Q: The target is a Rieske (2Fe-2S) domain protein from Chlorobiaceae.

Target sequence: MGWIKVLDSARTLHESGVMEVNAGGKTIALVNVNGKICALDGICPHEGGPLAKGSIENGYLVCPWHGWEFDPLTGKDRYNPARGVTSFPVEVRGDEVYVEI

Starting minibinder sequence: NPLRPEDVTVDHVIGMLKERIPSLEGEIDELFKSPEARAVLAYIIEKARGQPSAFHVLYFVMREIRRNLDELRKKFGLSEDNAAMLRKIAIAF

In silico complex, binder last:
């Protein structure tokens, strides 16, 4: 448990951008929604789809395999809040991005 | 045997849904006896131009249902029971 640097520069993750990072052996989807950087588990709970290969649509991260849509702040599925992915705390320190695992 | 996306029909979508969610096969069969429910699929399939595969057509259809059910219900006159079942299926996919 602890803070891990995942990006040297927050500027590499553009508005509505999605990228995959590794933090402590965990695959993380980093997203930028309205200037806020959020971190979600990179593995879709449906069939293991790669969330970091998805897109941001209407403020939700959309899994590229079956189109499940996750709230970047909470990790909850848009249409069924009983399902979702883990959301991790994010801090921007200077220009660097940290995720707490 | 690749079904081309431009050749996907309502019956193809129904078949793919039953294959993907076998636990709902009976409900899928019952729902799509409704001409209104079938019309929803036909309408959205027509909007799925340019999809790269038949599976992407299915994905597009289910996503459009999840996003637009209230409008689709009104447009096609779906009963409350059929709209609820269509929603359940689309969310489960």
């Amino acid at each position: 448990m602890g803070w891990i640097k995942v990006l040297d520069s927050a500027r590499t993750l553009h508005e509505s951008g999605v990228m995959e990072v590794n933090a402590g052996g965990k695959t993380i989807a980093l997203v930028n929604v309205n200037g806020k950087i959020c971190a979600l588990d990179g593995i879709c709970p449906h069939e293991g789809g790669p969330l970091a290969k998805g897109s941001i649509e209407n403020g939700y991260l959309v899994c590229p395999w079956h189109g499940w849509e996750f709230d970047p702040l909470t990790g909850k599925d848009r249409y069924n809040p009983a399902r979702g992915v883990t959301s991790f705390p994010v801090e921007v320190r200077g220009d660097e991005v940290y995720v707490e695992i | 045997n690749p079904l081309r996306p431009e050749d996907v029909t309502v019956d193809h979508v129904i078949g793919m849904l039953k294959e993907r969610i076998p636990s709902l096969e009976g409900e899928i069969d019952e729902l799509f006896k409704s001409p209104e429910a079938r019309a929803v699929l036909a309408y959205i399939i027509e909007k799925a131009r340019g999809q790269p595969s038949a599976f992407h057509v299915l994905y597009f259809v289910m996503r459009e249902i999840r996003r637009n059910l209230d409008e689709l219900r009104k447009k096609f006159g779906l009963s409350e029971d059929n709209a609820a079942m269509l929603r359940k299926i689309a969310i489960a996919f």

A: The structures here are modeled, so every effect on binding is a prediction rather than a measurement.

Q: Is a binder with asparagine in place of Arg63 and tyrosine in place of Arg66 worth pursuing?

A: No, it is predicted to bind worse. On binder helix 4, Arg66 hydrogen-bonds to the backbone of target His66 and Gly67 and rests against Tyr79, while Arg63 grazes target Glu57 and Glu69. The new design has no reliable placement, and the starting sequence remains the baseline.

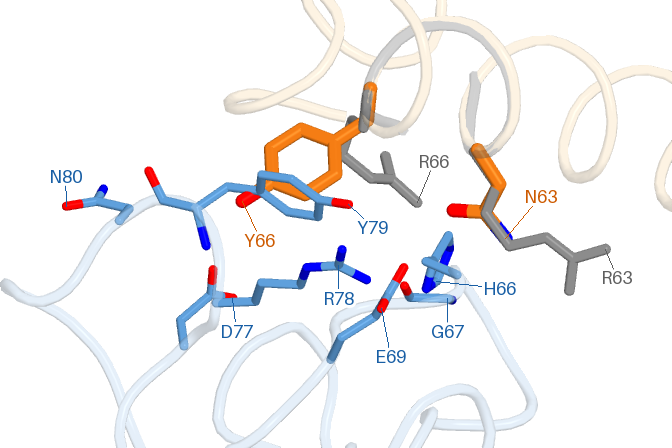
Asparagine in place of Arg63 and tyrosine in place of Arg66, overlaid on the earlier pose, with old side chains gray, new ones orange and target residues, including His66, Glu69 and Tyr79, blue. Dashes in these pictures mark polar contacts in a single prediction; the discussion ignores those that don't recur across predictions.

Q: Valine in place of Arg66 would impair recognition of the target. True?

A: True, predicted recognition suffers, and the binder's position becomes uncertain. Valine's short side chain cannot donate hydrogen bonds, which probably costs the links to the target backbone.

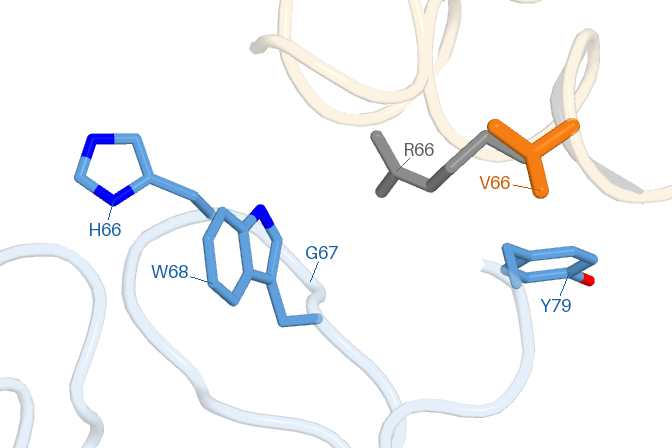
Valine in place of Arg66, overlaid on the earlier pose near target His66, Gly67 and Tyr79.

Q: Good or bad for binding: lysine in place of His56 and valine in place of Tyr59?

A: Very good, by prediction, and this becomes the baseline. Lys56 hydrogen-bonds to the backbone of target Pro64, where histidine had no stable partner. Val59 keeps tyrosine's contact with target His66 but gives up Gly67. Binder Arg63 now lies against that glycine and forms a salt bridge with target Glu69. Either substitution, or both, could drive the gain.

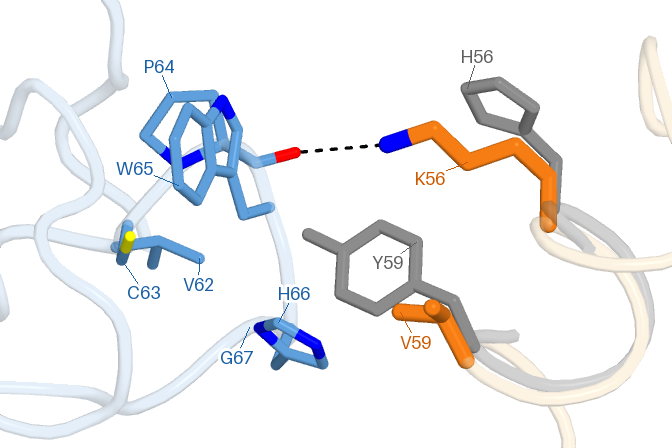
Lysine in place of His56 and valine in place of Tyr59, beside target Pro64, His66 and Gly67.

Q: Is tyrosine in place of Val59, with glutamine in place of Phe93, worth pursuing?

A: No, computed binding is far worse, with no dependable pose. Val59 and Phe93 both lean on target His66, so disturbing its nonpolar neighbors may be the cause.

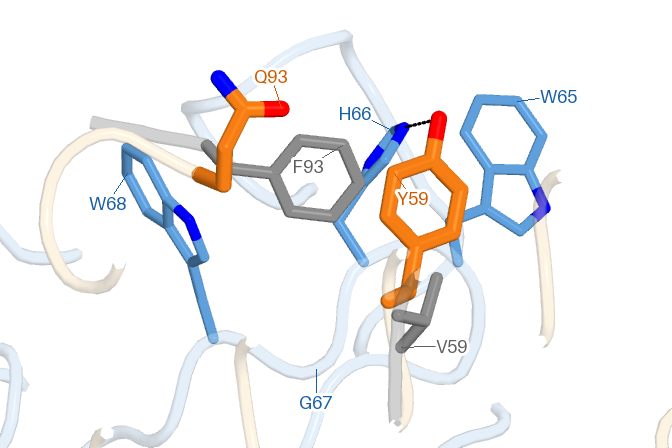
Tyrosine in place of Val59 and glutamine in place of Phe93, near target His66 and Trp68.

Q: Would tyrosine in place of Ile91 impair recognition?

A: Yes, it is expected to. Like isoleucine, tyrosine on helix 5 touches target Tyr79, and its backbone hydrogen-bonds to target Arg83. However, binder Phe55 loses contact with target His66, perhaps because the larger ring shifts the binder.

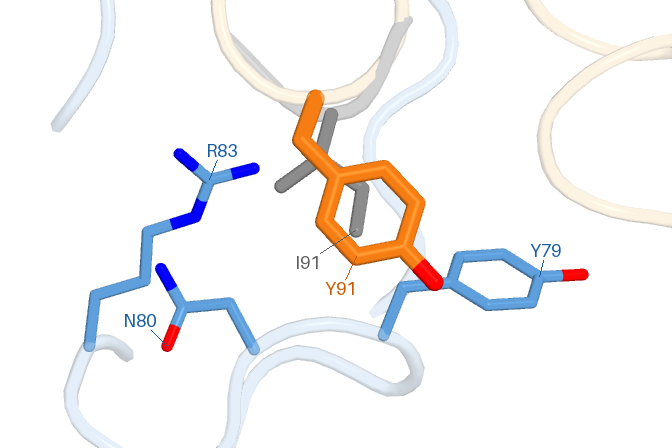
Tyrosine in place of Ile91, beside target Tyr79, Asn80 and Arg83.

Q: Good or bad: aspartate in place of Glu30 and glycine in place of Met62?

A: Bad for predicted binding. Neither position steadily touches the target before or after, and binder Phe93 even gains a backbone hydrogen bond to target Trp68, so the contacts don't explain it. Flexible glycine might destabilize helix 4.

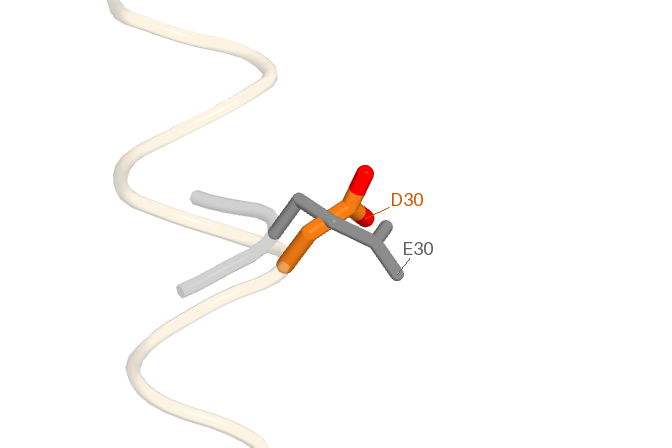
Aspartate in place of Glu30, with no target residue close enough to draw.

Q: Is the design with glutamine in place of Ile91 and tryptophan in place of Ala92 promising?

A: No, it is predicted to bind far worse and cannot be placed reliably. Polar glutamine may suit target Tyr79 poorly, while tryptophan may crowd target His46, Trp68 and Arg83, which alanine only brushes.

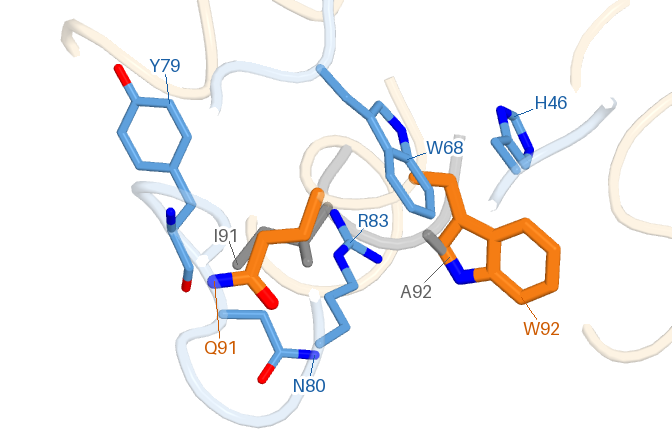
Glutamine in place of Ile91 and tryptophan in place of Ala92, overlaid on the earlier pose near target Trp68 and Tyr79.

Q: Tyrosine in place of Arg66 and lysine in place of Ile91 would impair recognition. True?

A: True, modeled recognition falls sharply, and no clear pose emerges. Both original side chains sit against target Tyr79, so its ring probably loses support from helices 4 and 5 together.

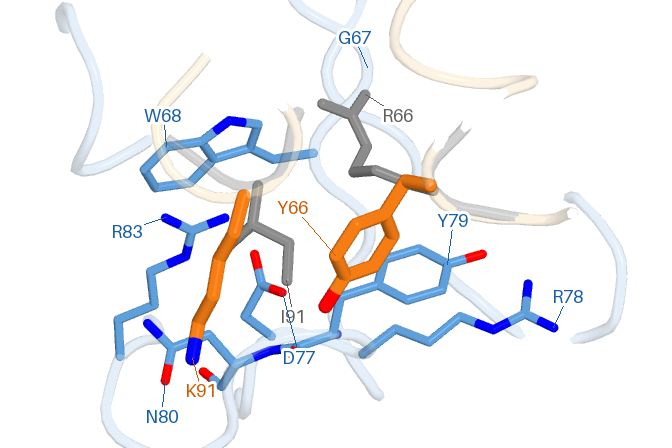
Tyrosine in place of Arg66 and lysine in place of Ile91, overlaid on the earlier pose around target Tyr79.

Q: Good or bad on the current baseline: valine in place of Arg66?

A: Very bad in the prediction, leaving the pose unresolved. The hydrogen bond from binder Lys56 apparently cannot make up for arginine's hold on target His66, Gly67 and Tyr79.

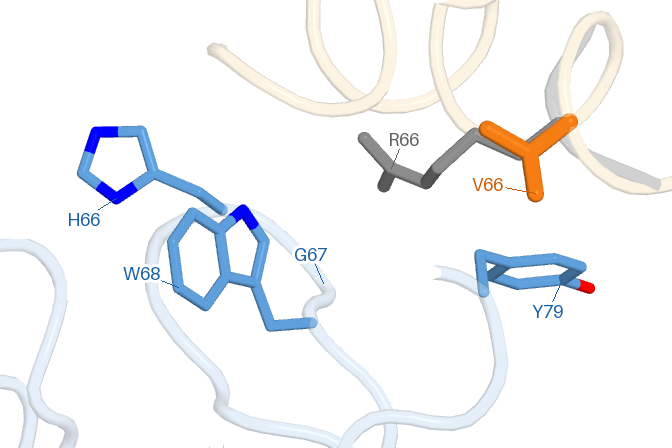
Valine in place of Arg66, overlaid on the earlier pose beside target His66, Gly67 and Tyr79.

Q: Is leucine in place of Arg67, with tyrosine in place of Ile91, worth pursuing?

A: No, expected binding is far worse, without a trustworthy placement. Arg67 only skims target Glu57, Glu69 and Tyr79 in this baseline. Still, Tyr91 alone does less harm, suggesting that a positive charge near those glutamates matters.

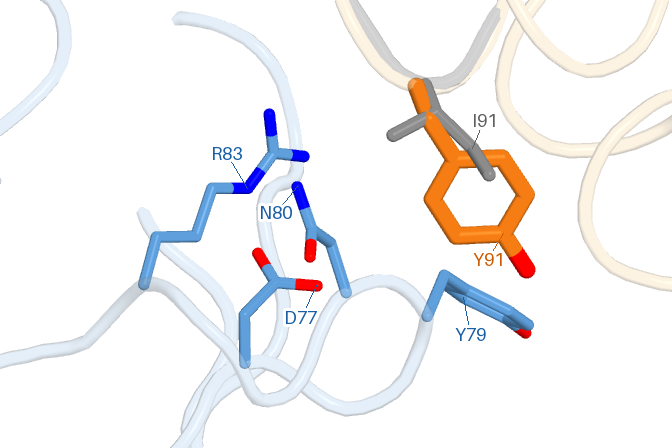
Tyrosine in place of Ile91, overlaid on the earlier pose near target Tyr79 and Arg83.

Q: Would leucine in place of Arg63 and glutamine in place of Phe93 impair recognition?

A: Yes, severely, according to the prediction, which yields no settled pose. Leucine cannot form arginine's salt bridges with target Glu57 and Glu69, and glutamine lacks the ring that meets target His66. Their effects cannot be separated here.

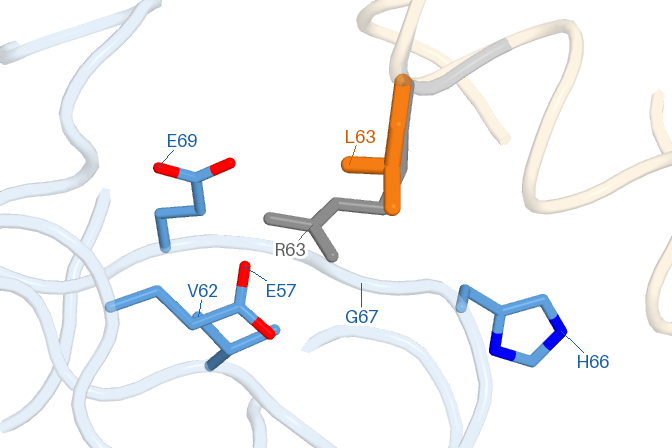
Leucine in place of Arg63, overlaid on the earlier pose near target Glu57, Val62 and Glu69.

Q: Good or bad: leucine in place of Phe55 and valine in place of Lys56?

A: Very bad for computed binding. Phe55's packing against target His66 and Lys56's hydrogen bond to target Pro64 disappear, and neither replacement finds a lasting partner. Binder Arg63 also loses its salt bridge with target Glu69.

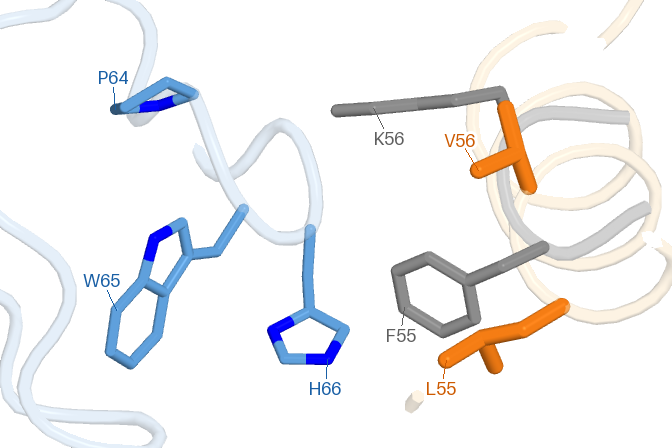
Leucine in place of Phe55 and valine in place of Lys56, beside target Pro64, Trp65 and His66.

Q: Is glutamine in place of Arg66, with aspartate in place of Ile91, worth taking forward?

A: No, predicted binding is far weaker. The binder adopts a different pose, in which neither new residue steadily engages the target. Losing the backbone hydrogen bonds and packing around target Tyr79 plausibly unseats it.

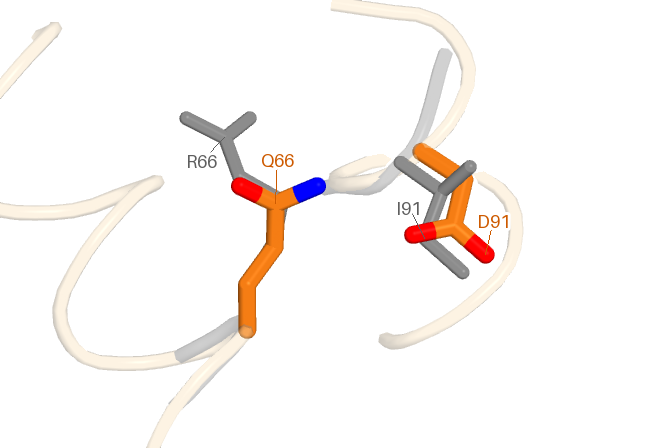
Glutamine in place of Arg66 and aspartate in place of Ile91, with the old binder overlaid on the new pose and no target residue nearby.

Q: Glutamate in place of both Asp11 and Arg20 would impair recognition. True?

A: Not true; predicted recognition improves, and both helix 1 substitutions join the baseline. Position 11 has no stable target contact either way. Arg20 lightly touches target Glu47 and His66, whereas Glu20 sits near Glu47's like charge, which is normally unfavorable. Binder Arg87 gains a hydrogen bond to the backbone of target Tyr79, which may help, but the substituted residues' own contacts don't explain the gain.

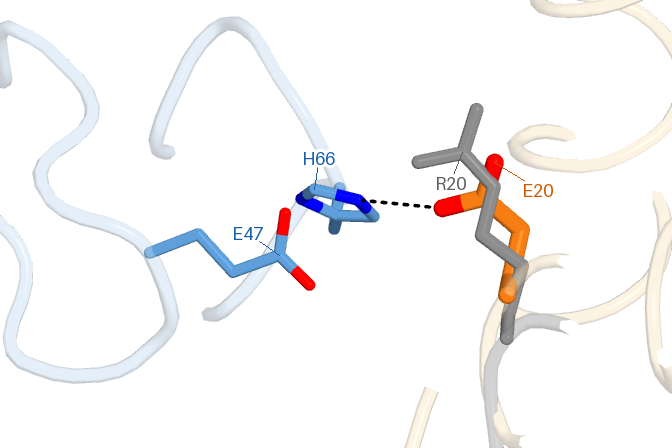
Glutamate in place of Arg20, near target Glu47 and His66.

Q: Good or bad: methionine in place of Arg63?

A: Good for modeled binding, making this the baseline. Methionine gives up salt bridges with target Glu57 and Glu69, keeps the contact with Gly67 and adds one with Val62. A flexible nonpolar chain seems to fit this patch, and may leave the glutamates to binder Arg67.

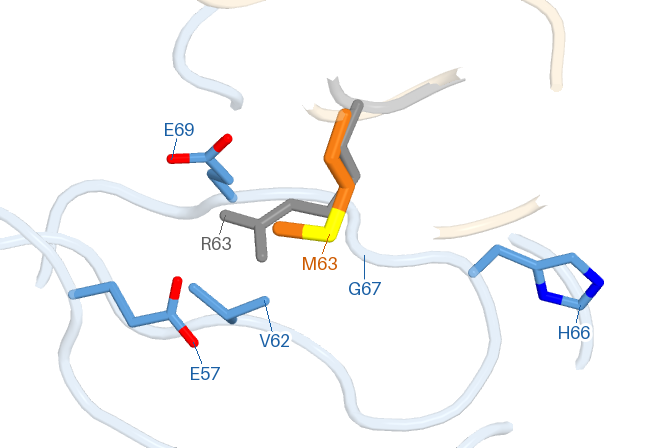
Methionine in place of Arg63, among target Glu57, Val62, Gly67 and Glu69.

Q: Is isoleucine in place of Phe55 worth pursuing?

A: No, it is predicted to bind far worse. Phe55 only grazes target Trp65 and His66 here, and isoleucine makes no consistent contact. So small a change hardly explains the drop, though the ring may also support the binder's own fold.

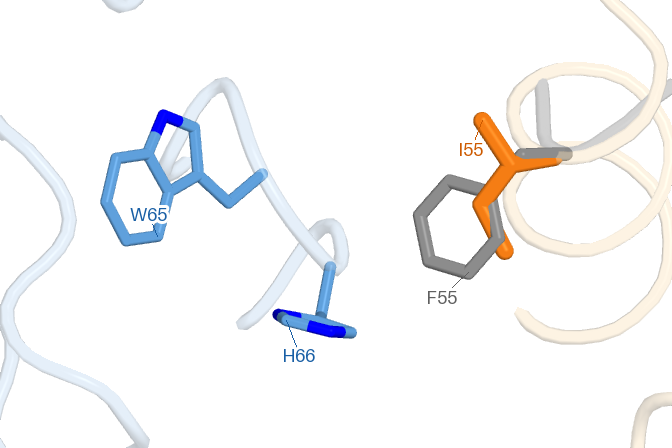
Isoleucine in place of Phe55, near target Trp65 and His66.

Q: Valine in place of Arg67 would impair recognition. True?

A: True, computed recognition is greatly impaired, with no convincing pose. In this baseline, Arg67 forms salt bridges with target Glu57 and Glu69, despite the target's positive Arg78 nearby. Valine probably leaves those acids without a partner.

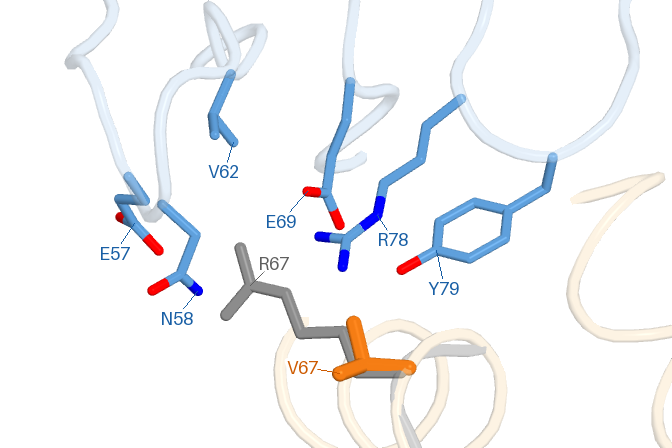
Valine in place of Arg67, overlaid on the earlier pose near target Glu57, Glu69 and Arg78.

Q: Good or bad: aspartate in place of Glu11 and glutamine in place of Arg73?

A: Neither; predicted binding is about the same, so the baseline stands. That fits, since neither position has a regular target partner before or after.

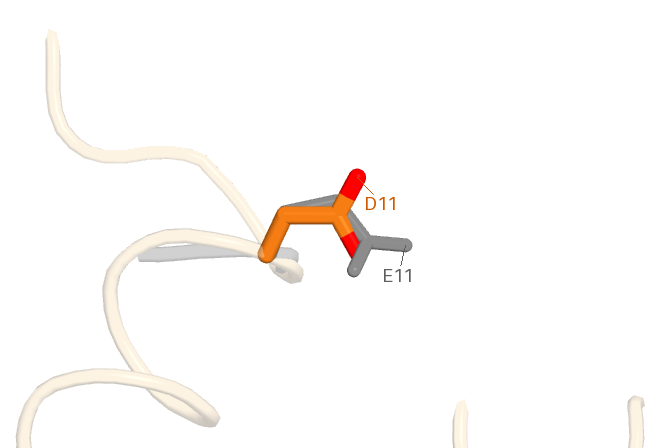
Aspartate in place of Glu11, with no target residue close enough to draw.

Q: Is leucine in place of Glu20, with glutamine in place of Phe93, worth pursuing?

A: No, expected binding is far worse, and the placement is uncertain. Leucine removes a like charge near target Glu47, but glutamine removes the ring against target His66. Every design with Gln93 fares much worse, which implicates it, although it never appears alone.

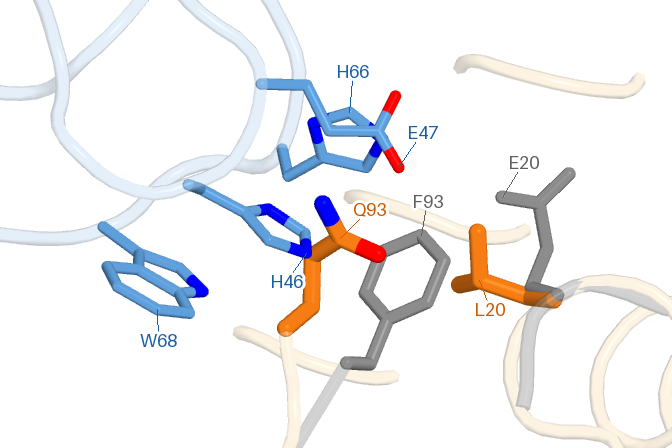
Leucine in place of Glu20 and glutamine in place of Phe93, overlaid on the earlier pose near target His46, Glu47 and His66.

Q: Which design ranks best overall?

A: The one carrying Glu11, Glu20, Lys56, Val59 and Met63. It is predicted to bind far better than the start, and its interface is modeled with confidence.

Its sequence: NPLRPEDVTVEHVIGMLKEEIPSLEGEIDELFKSPEARAVLAYIIEKARGQPSAFKVLVFVMMEIRRNLDELRKKFGLSEDNAAMLRKIAIAF

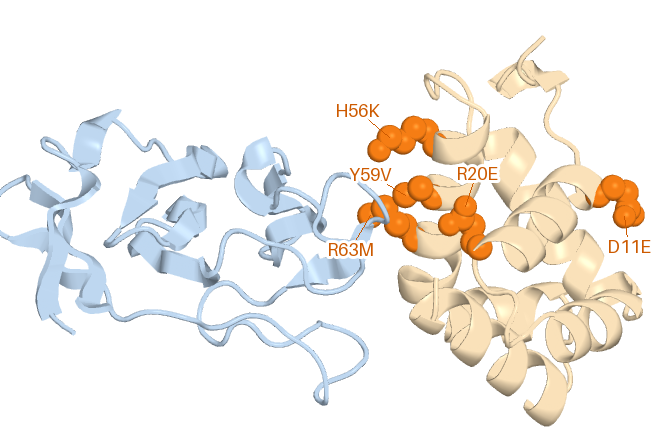
The whole final complex, with the target pale blue, the binder pale orange and side chains that differ from the start as orange spheres.

Q: What does this target want from a binder?

A: The predictions favor long, positive side chains along binder helix 4: Lys56 and Arg66 to hydrogen-bond with the target backbone at Pro64, His66 and Gly67, and Arg67 to pair with target Glu57 and Glu69. They also favor nonpolar packing, with binder Met63 against target Val62 and Gly67, Ile91 against target Tyr79, and compact Val59 and aromatic Phe55 and Phe93 around target His66. The binder backbone at positions 91 and 93 adds hydrogen bonds to target Arg83 and His46. Glutamates at binder positions 11 and 20 are favored together, for unclear reasons.

In the binder, the predictions argue against valine at 66 or 67, isoleucine at 55 and tyrosine at 91. Polar residues at 91 or 93, tryptophan at 92 and glycine at 62 also look best avoided, though that evidence comes only from combined substitutions.